A lone tryptophan stands out on the surface this binder was designed to cover. Around it, helices present a greasy patch rich in phenylalanine and leucine, bordered by acidic side chains. The target is the sigma-24 subunit (ECF subfamily) of a Bacteroidota RNA polymerase; sigma factors guide the polymerase to promoters. The binder is a 93-residue helical minibinder. All structures and outcomes described here were computed, not measured.

Target sequence: MIDHLKYEIAFNRNENAFHQLFVKVHSSLLKFCLIYINDKSLSEEIVSDVMLNLWLMEERLGEIENLKSYLFRSVKNRAINYLTNIRKFTEWDIDNISLVHSIDNYSPEFISIEKEYLKEVLKKIEALPPQCQLVFKLIREYGLSYKQVSEILDISPKTVDRHLQIAMQKLSEIFQHKRKK

Starting binder, the first template: MEDPFDEIMSTMREVGAEGRLRRLKRRLRKRFFSNLEEGGDHFRLLMRMAREIAREVEATKGLSPEEKKRRLREAIEEVEERFEGEIEELKRR

Computed backbone of the complex, before any changes:
Amino acid sequence: MIDHLKYEIAFNRNENAFHQLFVKVHSSLLKFCLIYINDKSLSEEIVSDVMLNLWLMEERLGEIENLKSYLFRSVKNRAINYLTNIRKFTEWDIDNISLVHSIDNYSPEFISIEKEYLKEVLKKIEALPPQCQLVFKLIREYGLSYKQVSEILDISPKTVDRHLQIAMQKLSEIFQHKRKK
Amino acid sequence: MEDPFDEIMSTMREVGAEGRLRRLKRRLRKRFFSNLEEGGDHFRLLMRMAREIAREVEATKGLSPEEKKRRLREAIEEVEERFEGEIEELKRR
């Protein structure tokens, strides 16, 4: 589906295909940007800048292998540039940003967990190391592959798996406790 | 390969027009994000604006700084004027 939209936009300049792509990815991109930029208006500005850049690439867009990875990486890079230029944030500070605002908007249908455990799940997610939280959200909420997350975060697929394993271990404590009852 | 959006904004910064272009973009963006599925018309206006400005940035490469500034300022004014009626019409929906 996304690959079809990519080719329609790149080679046929299909405006409707571009609008369909934006509708499909905008919510995930905005939520992801909010992790870095706790300001909805600024986050919307960054997401729209990324999307306009994609439109302006024209046929060069067809050279992008993983469009979803490209979009998320572009949002991350612009958000980091904003933080670095106006808030004097270091890369350590950015890597340790809390996911609290993203968790407040978290949709339970991305986790196969009963509704009554949602509060416990969110609390456990908040207790994870920042990189583990980010990897968990990208894979489980946004449906990205290990390879895509590796490209977005500039870490190896083995490191992605390690972070996800840590997150799943913490969450399994909730399920194990429930089963014993 | 440099990001085309960043090239446009860099050029607009050189001629002192970045703020004006961002304000125009923000007007269209505000309407679009408020009415995502119903805001397809605002989205198309934003895309058309971006293409027109990109074409003028390309066409002004090689011109003197004074001519480049004049033409890019005129291009933004023309886009604002051309789309002003469409922007106002979409606000009524």

The tryptophan is the target's W55. Nearby lie the target's F18, F22, L52 and L56, with E15, E44, E45 and D49 supplying negative charge.

### Variant 1: F5Y, F32W, L36F, A54E

In the template, binder F5 on helix 1 packed against target D49, L52, N53 and L56, and its backbone hydrogen-bonded to N53. F32 on helix 2 packed against H19 and F22, and loop residue L36 against F22 and H26. A54 on helix 3 only grazed L56.

The four substitutions together were predicted to be deleterious, so the template stayed. Y5 kept every F5 contact and added a hydrogen bond to D49. W32 moved to F22 and S48, while F36 held its packing. E54 packed against L56 but sat near the target's E58, where like charges may have repelled.

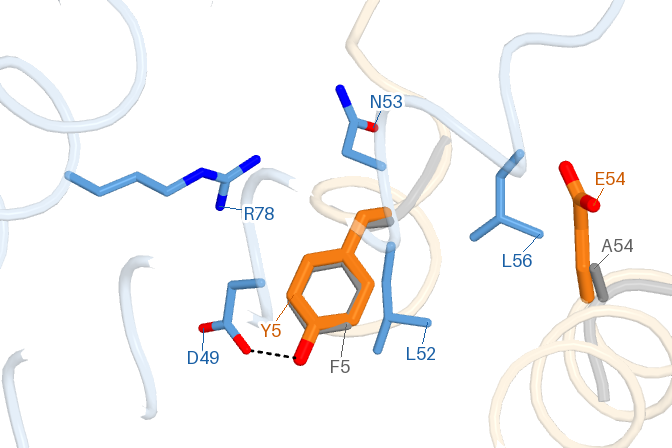
Binder F5Y and A54E near target D49, L52, N53, L56 and R78, with the old side chains gray, the new ones orange and the target's residues blue. Here and below, any dashes link polar atoms that lie close in one sampled model; the text follows the consensus of the predictions, so the two can differ.

### Variant 2: M1F, A50V

Binder M1, in the N-terminal loop, packed against target R60. A50, on helix 3, packed against L56.

This pair was predicted to be damaging, and the template was kept. F1 had no lasting target contact, whereas V50 kept L56 and added L52. The contacts do not show which substitution was responsible.

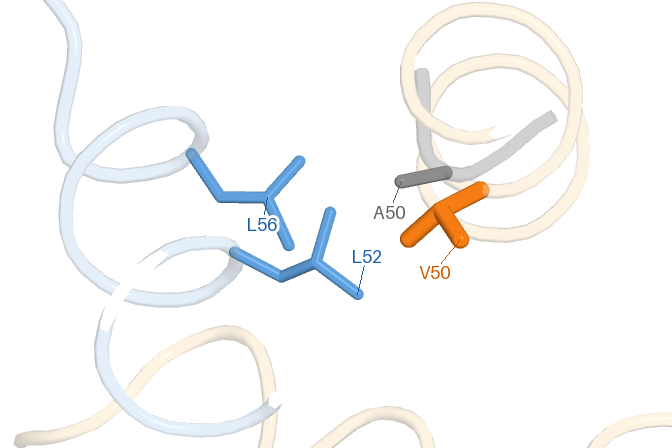
Binder A50V beside target L52 and L56.

### Variant 3: R26K, A50I

R26 on binder helix 2 lay at the edge of target E45. A50 was again the small residue against L56.

The prediction was neutral, and the template did not change. K26 shifted to the edge of S41, I50 still packed against L56, and binder I8 joined it there. The added hydrophobic contact brought no predicted gain, perhaps because L56 was already well covered.

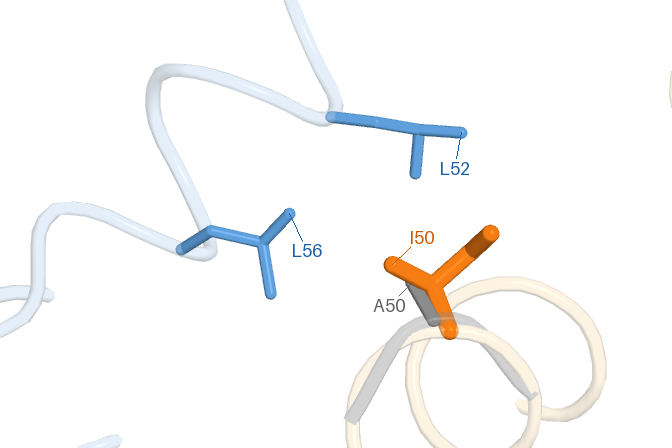
Binder A50I beside target L52 and L56.

### Variant 4: K25R, L36F

K25 on binder helix 2 formed salt bridges with target E45 and D49, hydrogen-bonded to S48, and packed against S48, D49 and L52. L36 packed against F22 and H26.

Together, the substitutions were predicted to be deleterious; the template stood. R25 kept D49 and S48 but lost E45, which binder R26 picked up. F36 only skimmed F22 and V23. These shifts do not fully explain the decline.

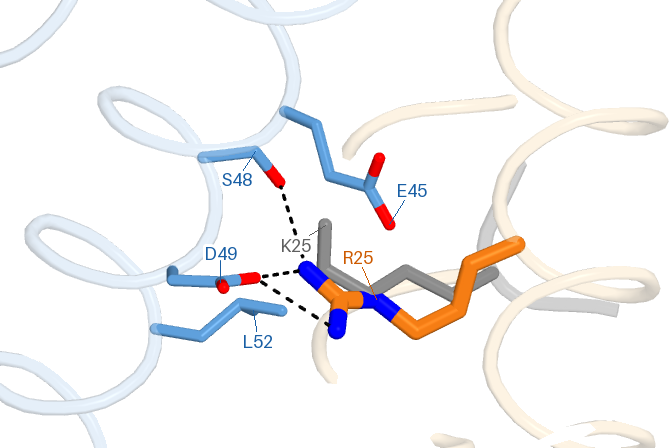
Binder K25R near target E45, S48, D49 and L52.

### Variant 5: M1L, K25H, F33N, L36Q

M1, K25 and L36 had the template contacts already described. F33, on binder helix 2, packed against target F22, H26 and E44.

All four changes together were predicted to be tolerated, with no advantage, so the template remained. H25 kept S48 and L52 but lost both salt bridges. N33 had no lasting contact, and L1 and Q36 made only marginal ones. R26 gained a salt bridge with E45. The contacts do not explain why so much loss cost so little.

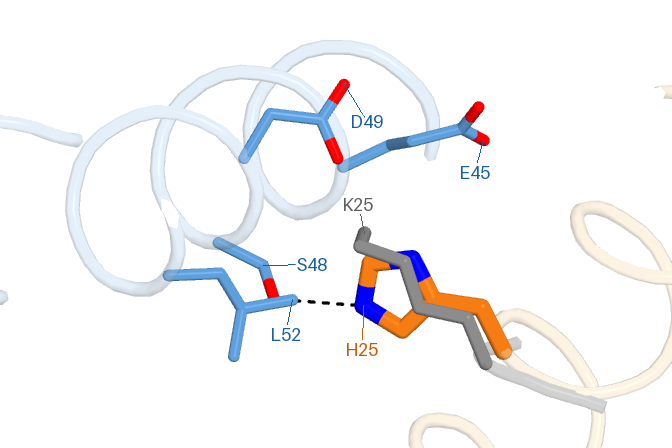
Binder K25H near target E45, S48, D49 and L52.

### Variant 6: D3E, R48A

Binder D3, in the N-terminal loop, packed against target N53 and formed a salt bridge with R78. R48, on helix 3, formed one with E15.

The prediction was deleterious, leaving the template in place. E3 retained both D3 contacts and added a hydrogen bond to Y70. A48 touched nothing steadily; losing its positive charge opposite E15 is a plausible reason for the decline.

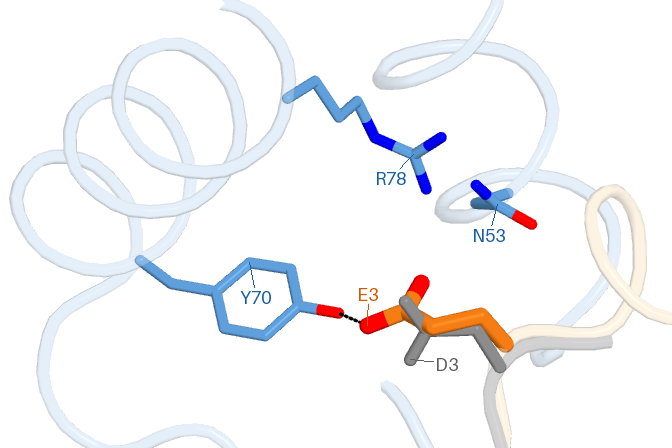
Binder D3E near target N53, Y70 and R78.

### Variant 7: E2S, D3L, R48L, A54V

E2 only brushed target R60, and A54 only grazed L56. D3 and R48 held their salt bridges with R78 and E15.

This combination was predicted to be strongly damaging, and the template was retained. L3 still packed against N53 but lost R78, and L48 had no steady contact. V54 packed against L56, while S2 was little changed. Swapping two charged residues for leucine probably contributed, by removing both charge pairs.

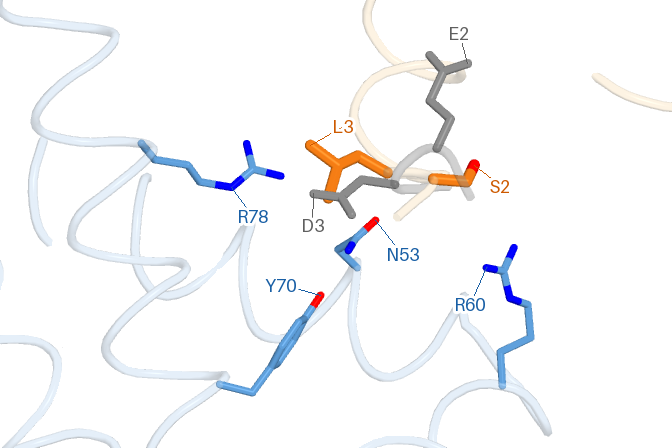
Binder D3L and E2S near target N53, R60, Y70 and R78.

### Variant 8: F5Y, R22P

F5 occupied its pocket around target L52, N53 and L56. R22, on binder helix 2, formed salt bridges with E45 and D49.

The pair was predicted to be severely deleterious; the template was unchanged. Y5 again kept the F5 contacts and gained a hydrogen bond to D49. P22 reached nothing, and R29 lost its contacts with E44. Proline carries no charge and tends to disrupt helices, which may account for much of the fall.

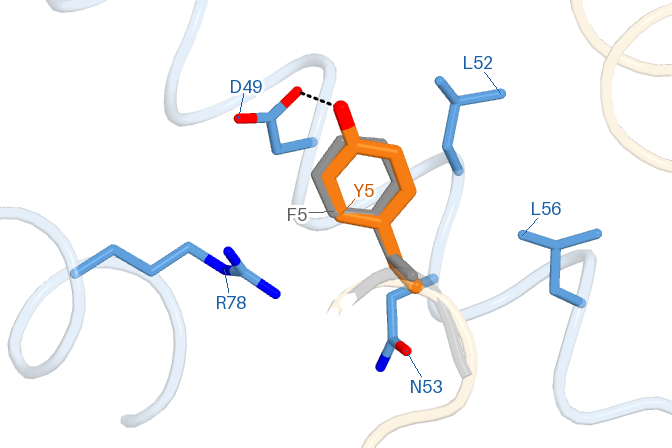
Binder F5Y near target D49, L52, N53, L56 and R78.

### Variant 9: F32Y, G39Q

F32 packed against target H19 and F22. G39, at helix 3 of the binder, had no steady target contact.

Here the prediction was beneficial, and both substitutions entered the template. Y32 lost its lasting contacts, but Q39 packed against F22 and hydrogen-bonded to H26 and E44. These new polar contacts may have helped, though the pair was never separated.

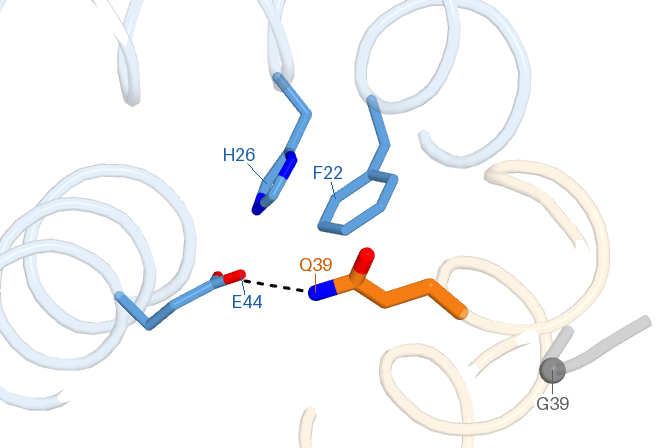
Binder G39Q near target F22, H26 and E44.

### Variant 10: K25M, M47L, E58R, F83V

In the new template, K25 hydrogen-bonded to and packed against target S48 and formed a salt bridge with D49. M47, on helix 3, packed against E15, F18 and W55, with a backbone hydrogen bond to W55. Binder E58 and F83 were away from the target.

The set was predicted to be advantageous and became the template. M25 only grazed D49 and L52, L47 kept all the M47 contacts, and R58 and V83 stayed clear of the target. Y32 now hydrogen-bonded to S48, and I8 packed against L56. The contacts do not single out a cause.

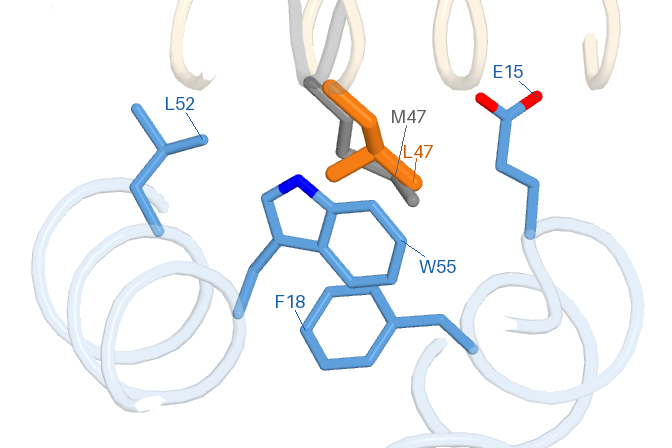
Binder M47L near target E15, F18, L52 and W55.

### Variant 11: R29M, D41E

R29, on binder helix 2, packed against target E44 and E45. D41, on helix 3, made no steady contact.

The result was predicted to be neutral, so the template stayed. M29 packed against F22 instead, and E41 remained unengaged. Hydrophobic contact with F22 may have offset the loss beside the acids.

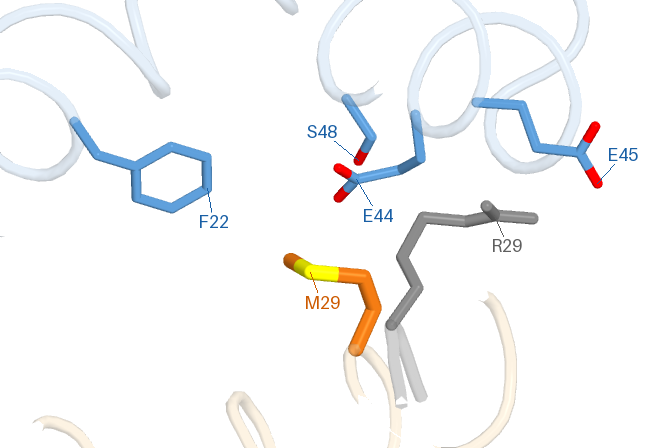
Binder R29M near target F22, E44, E45 and S48.

### Variant 12: P4A, F43W

P4, opening binder helix 1, packed against target N53, L56 and M57. F43, on helix 3, packed against F18, H19 and F22.

The prediction was deleterious, and neither substitution was kept. A4 held L56 and gained a backbone hydrogen bond to N53, but lost M57. W43 turned to E15, N16 and H19; losing aromatic contact with F18 and F22 may have hurt.

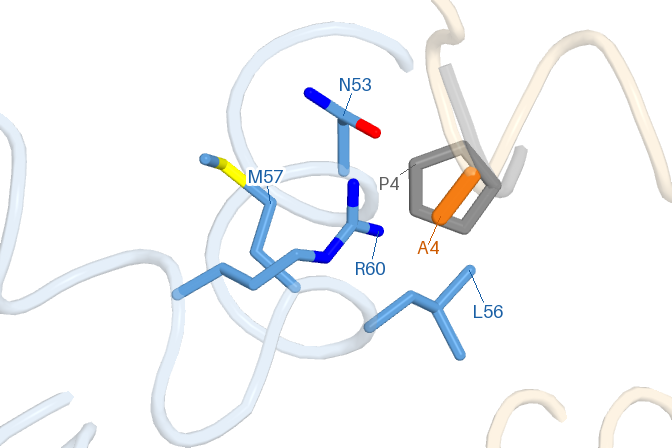
Binder P4A near target N53, L56, M57 and R60.

### Variant 13: P4I, R48E

P4 had the same three neighbors. R48 packed against target E15 and formed a salt bridge with it.

Again the pair was predicted to be damaging, and the template held. I4 kept L56 and M57 and gained a backbone hydrogen bond to N53. E48 faced E15 with like charge, a likely source of repulsion.

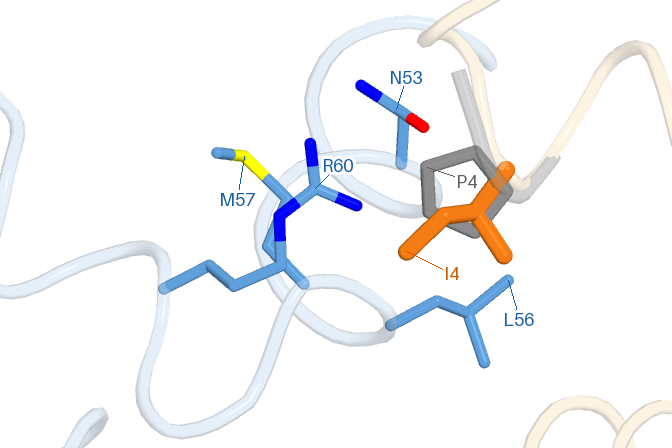
Binder P4I near target N53, L56, M57 and R60.

### Variant 14: L36Q, R58H

L36 now packed against target H19, F22, V23 and H26, with a backbone hydrogen bond to H19. R58 had no steady contact.

The two changes were predicted to be tolerated without benefit; the template was not replaced. Neither Q36 nor H58 made a lasting contact. The contacts lost by L36 therefore do not explain the flat result.

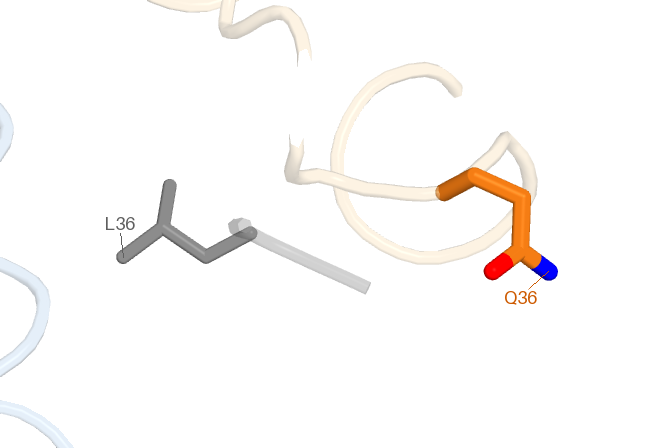
Binder L36Q, with the old binder laid onto the new pose and no target residue close enough to be drawn.

### Variant 15: R22E, L36R, L46V, R51E

R22 bridged target E45 and D49, and L36 kept its four neighbors. On helix 3, L46 packed against L52, while R51 packed against W55 but sat near R13, a like charge.

Together these were predicted to be deleterious, and the template was left as it was. E22 and R36 had no steady contacts, and V46 still met L52. E51 formed a salt bridge with R13 and a hydrogen bond to W55. Placing negative charge at position 22, near E45 and D49, may have outweighed that gain.

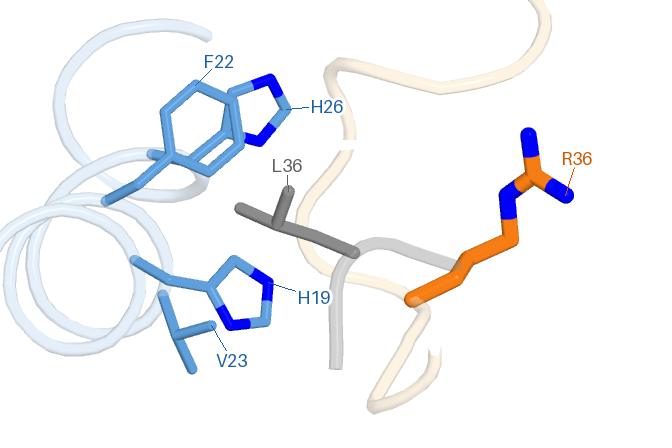
Binder L36R near target H19, F22, V23 and H26.

### The final design and its lessons

The overall best was the template set by variant 10, carrying F32Y, G39Q, K25M, M47L, E58R and F83V. It was predicted to be better than the start.

Final binder: MEDPFDEIMSTMREVGAEGRLRRLMRRLRKRYFSNLEEQGDHFRLLLRMAREIAREVRATKGLSPEEKKRRLREAIEEVEERVEGEIEELKRR

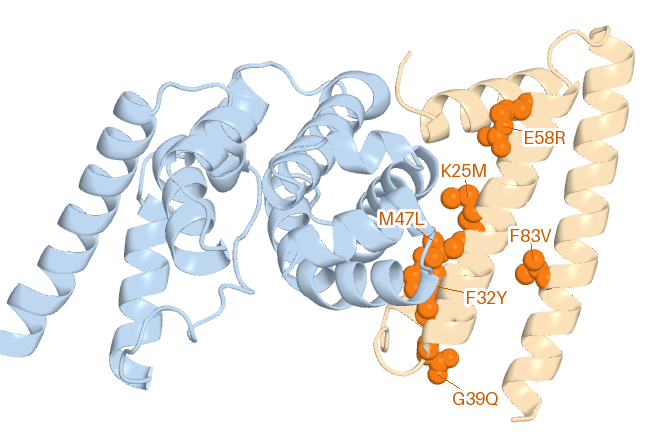
The whole final complex, with the target pale blue, the binder pale orange and the side chains changed from the start as orange spheres.

Every variant combined substitutions, so these lessons are what the predictions favor, not isolated effects.

The hydrophobic core asks for apolar side chains. Binder F5 and P4 cover target L52, L56 and the neighboring N53; tyrosine at 5, and alanine or isoleucine at 4, appeared only in deleterious sets. F43 suits F18 and F22, and leucine at 47 serves W55.

The charged rim asks for complements. R22 faces E45 and D49, R48 faces E15, and D3 faces R78. Every set that altered one of these was predicted to be worse, even when glutamate at 3 preserved the salt bridge. Avoid proline or negative charge at 22, and loss or reversal of charge at 48.

Other positions look more forgiving. Position 25 tolerated histidine and accepted methionine in an improved set, so its salt bridges seem dispensable. Position 36 tolerated glutamine, but phenylalanine and arginine came only in worse sets. Position 29 tolerated methionine. Tyrosine at 32 and glutamine at 39 arrived together in an improvement, so their credit is shared. More contact alone was no guide: several variants gained contacts and were still predicted to be worse.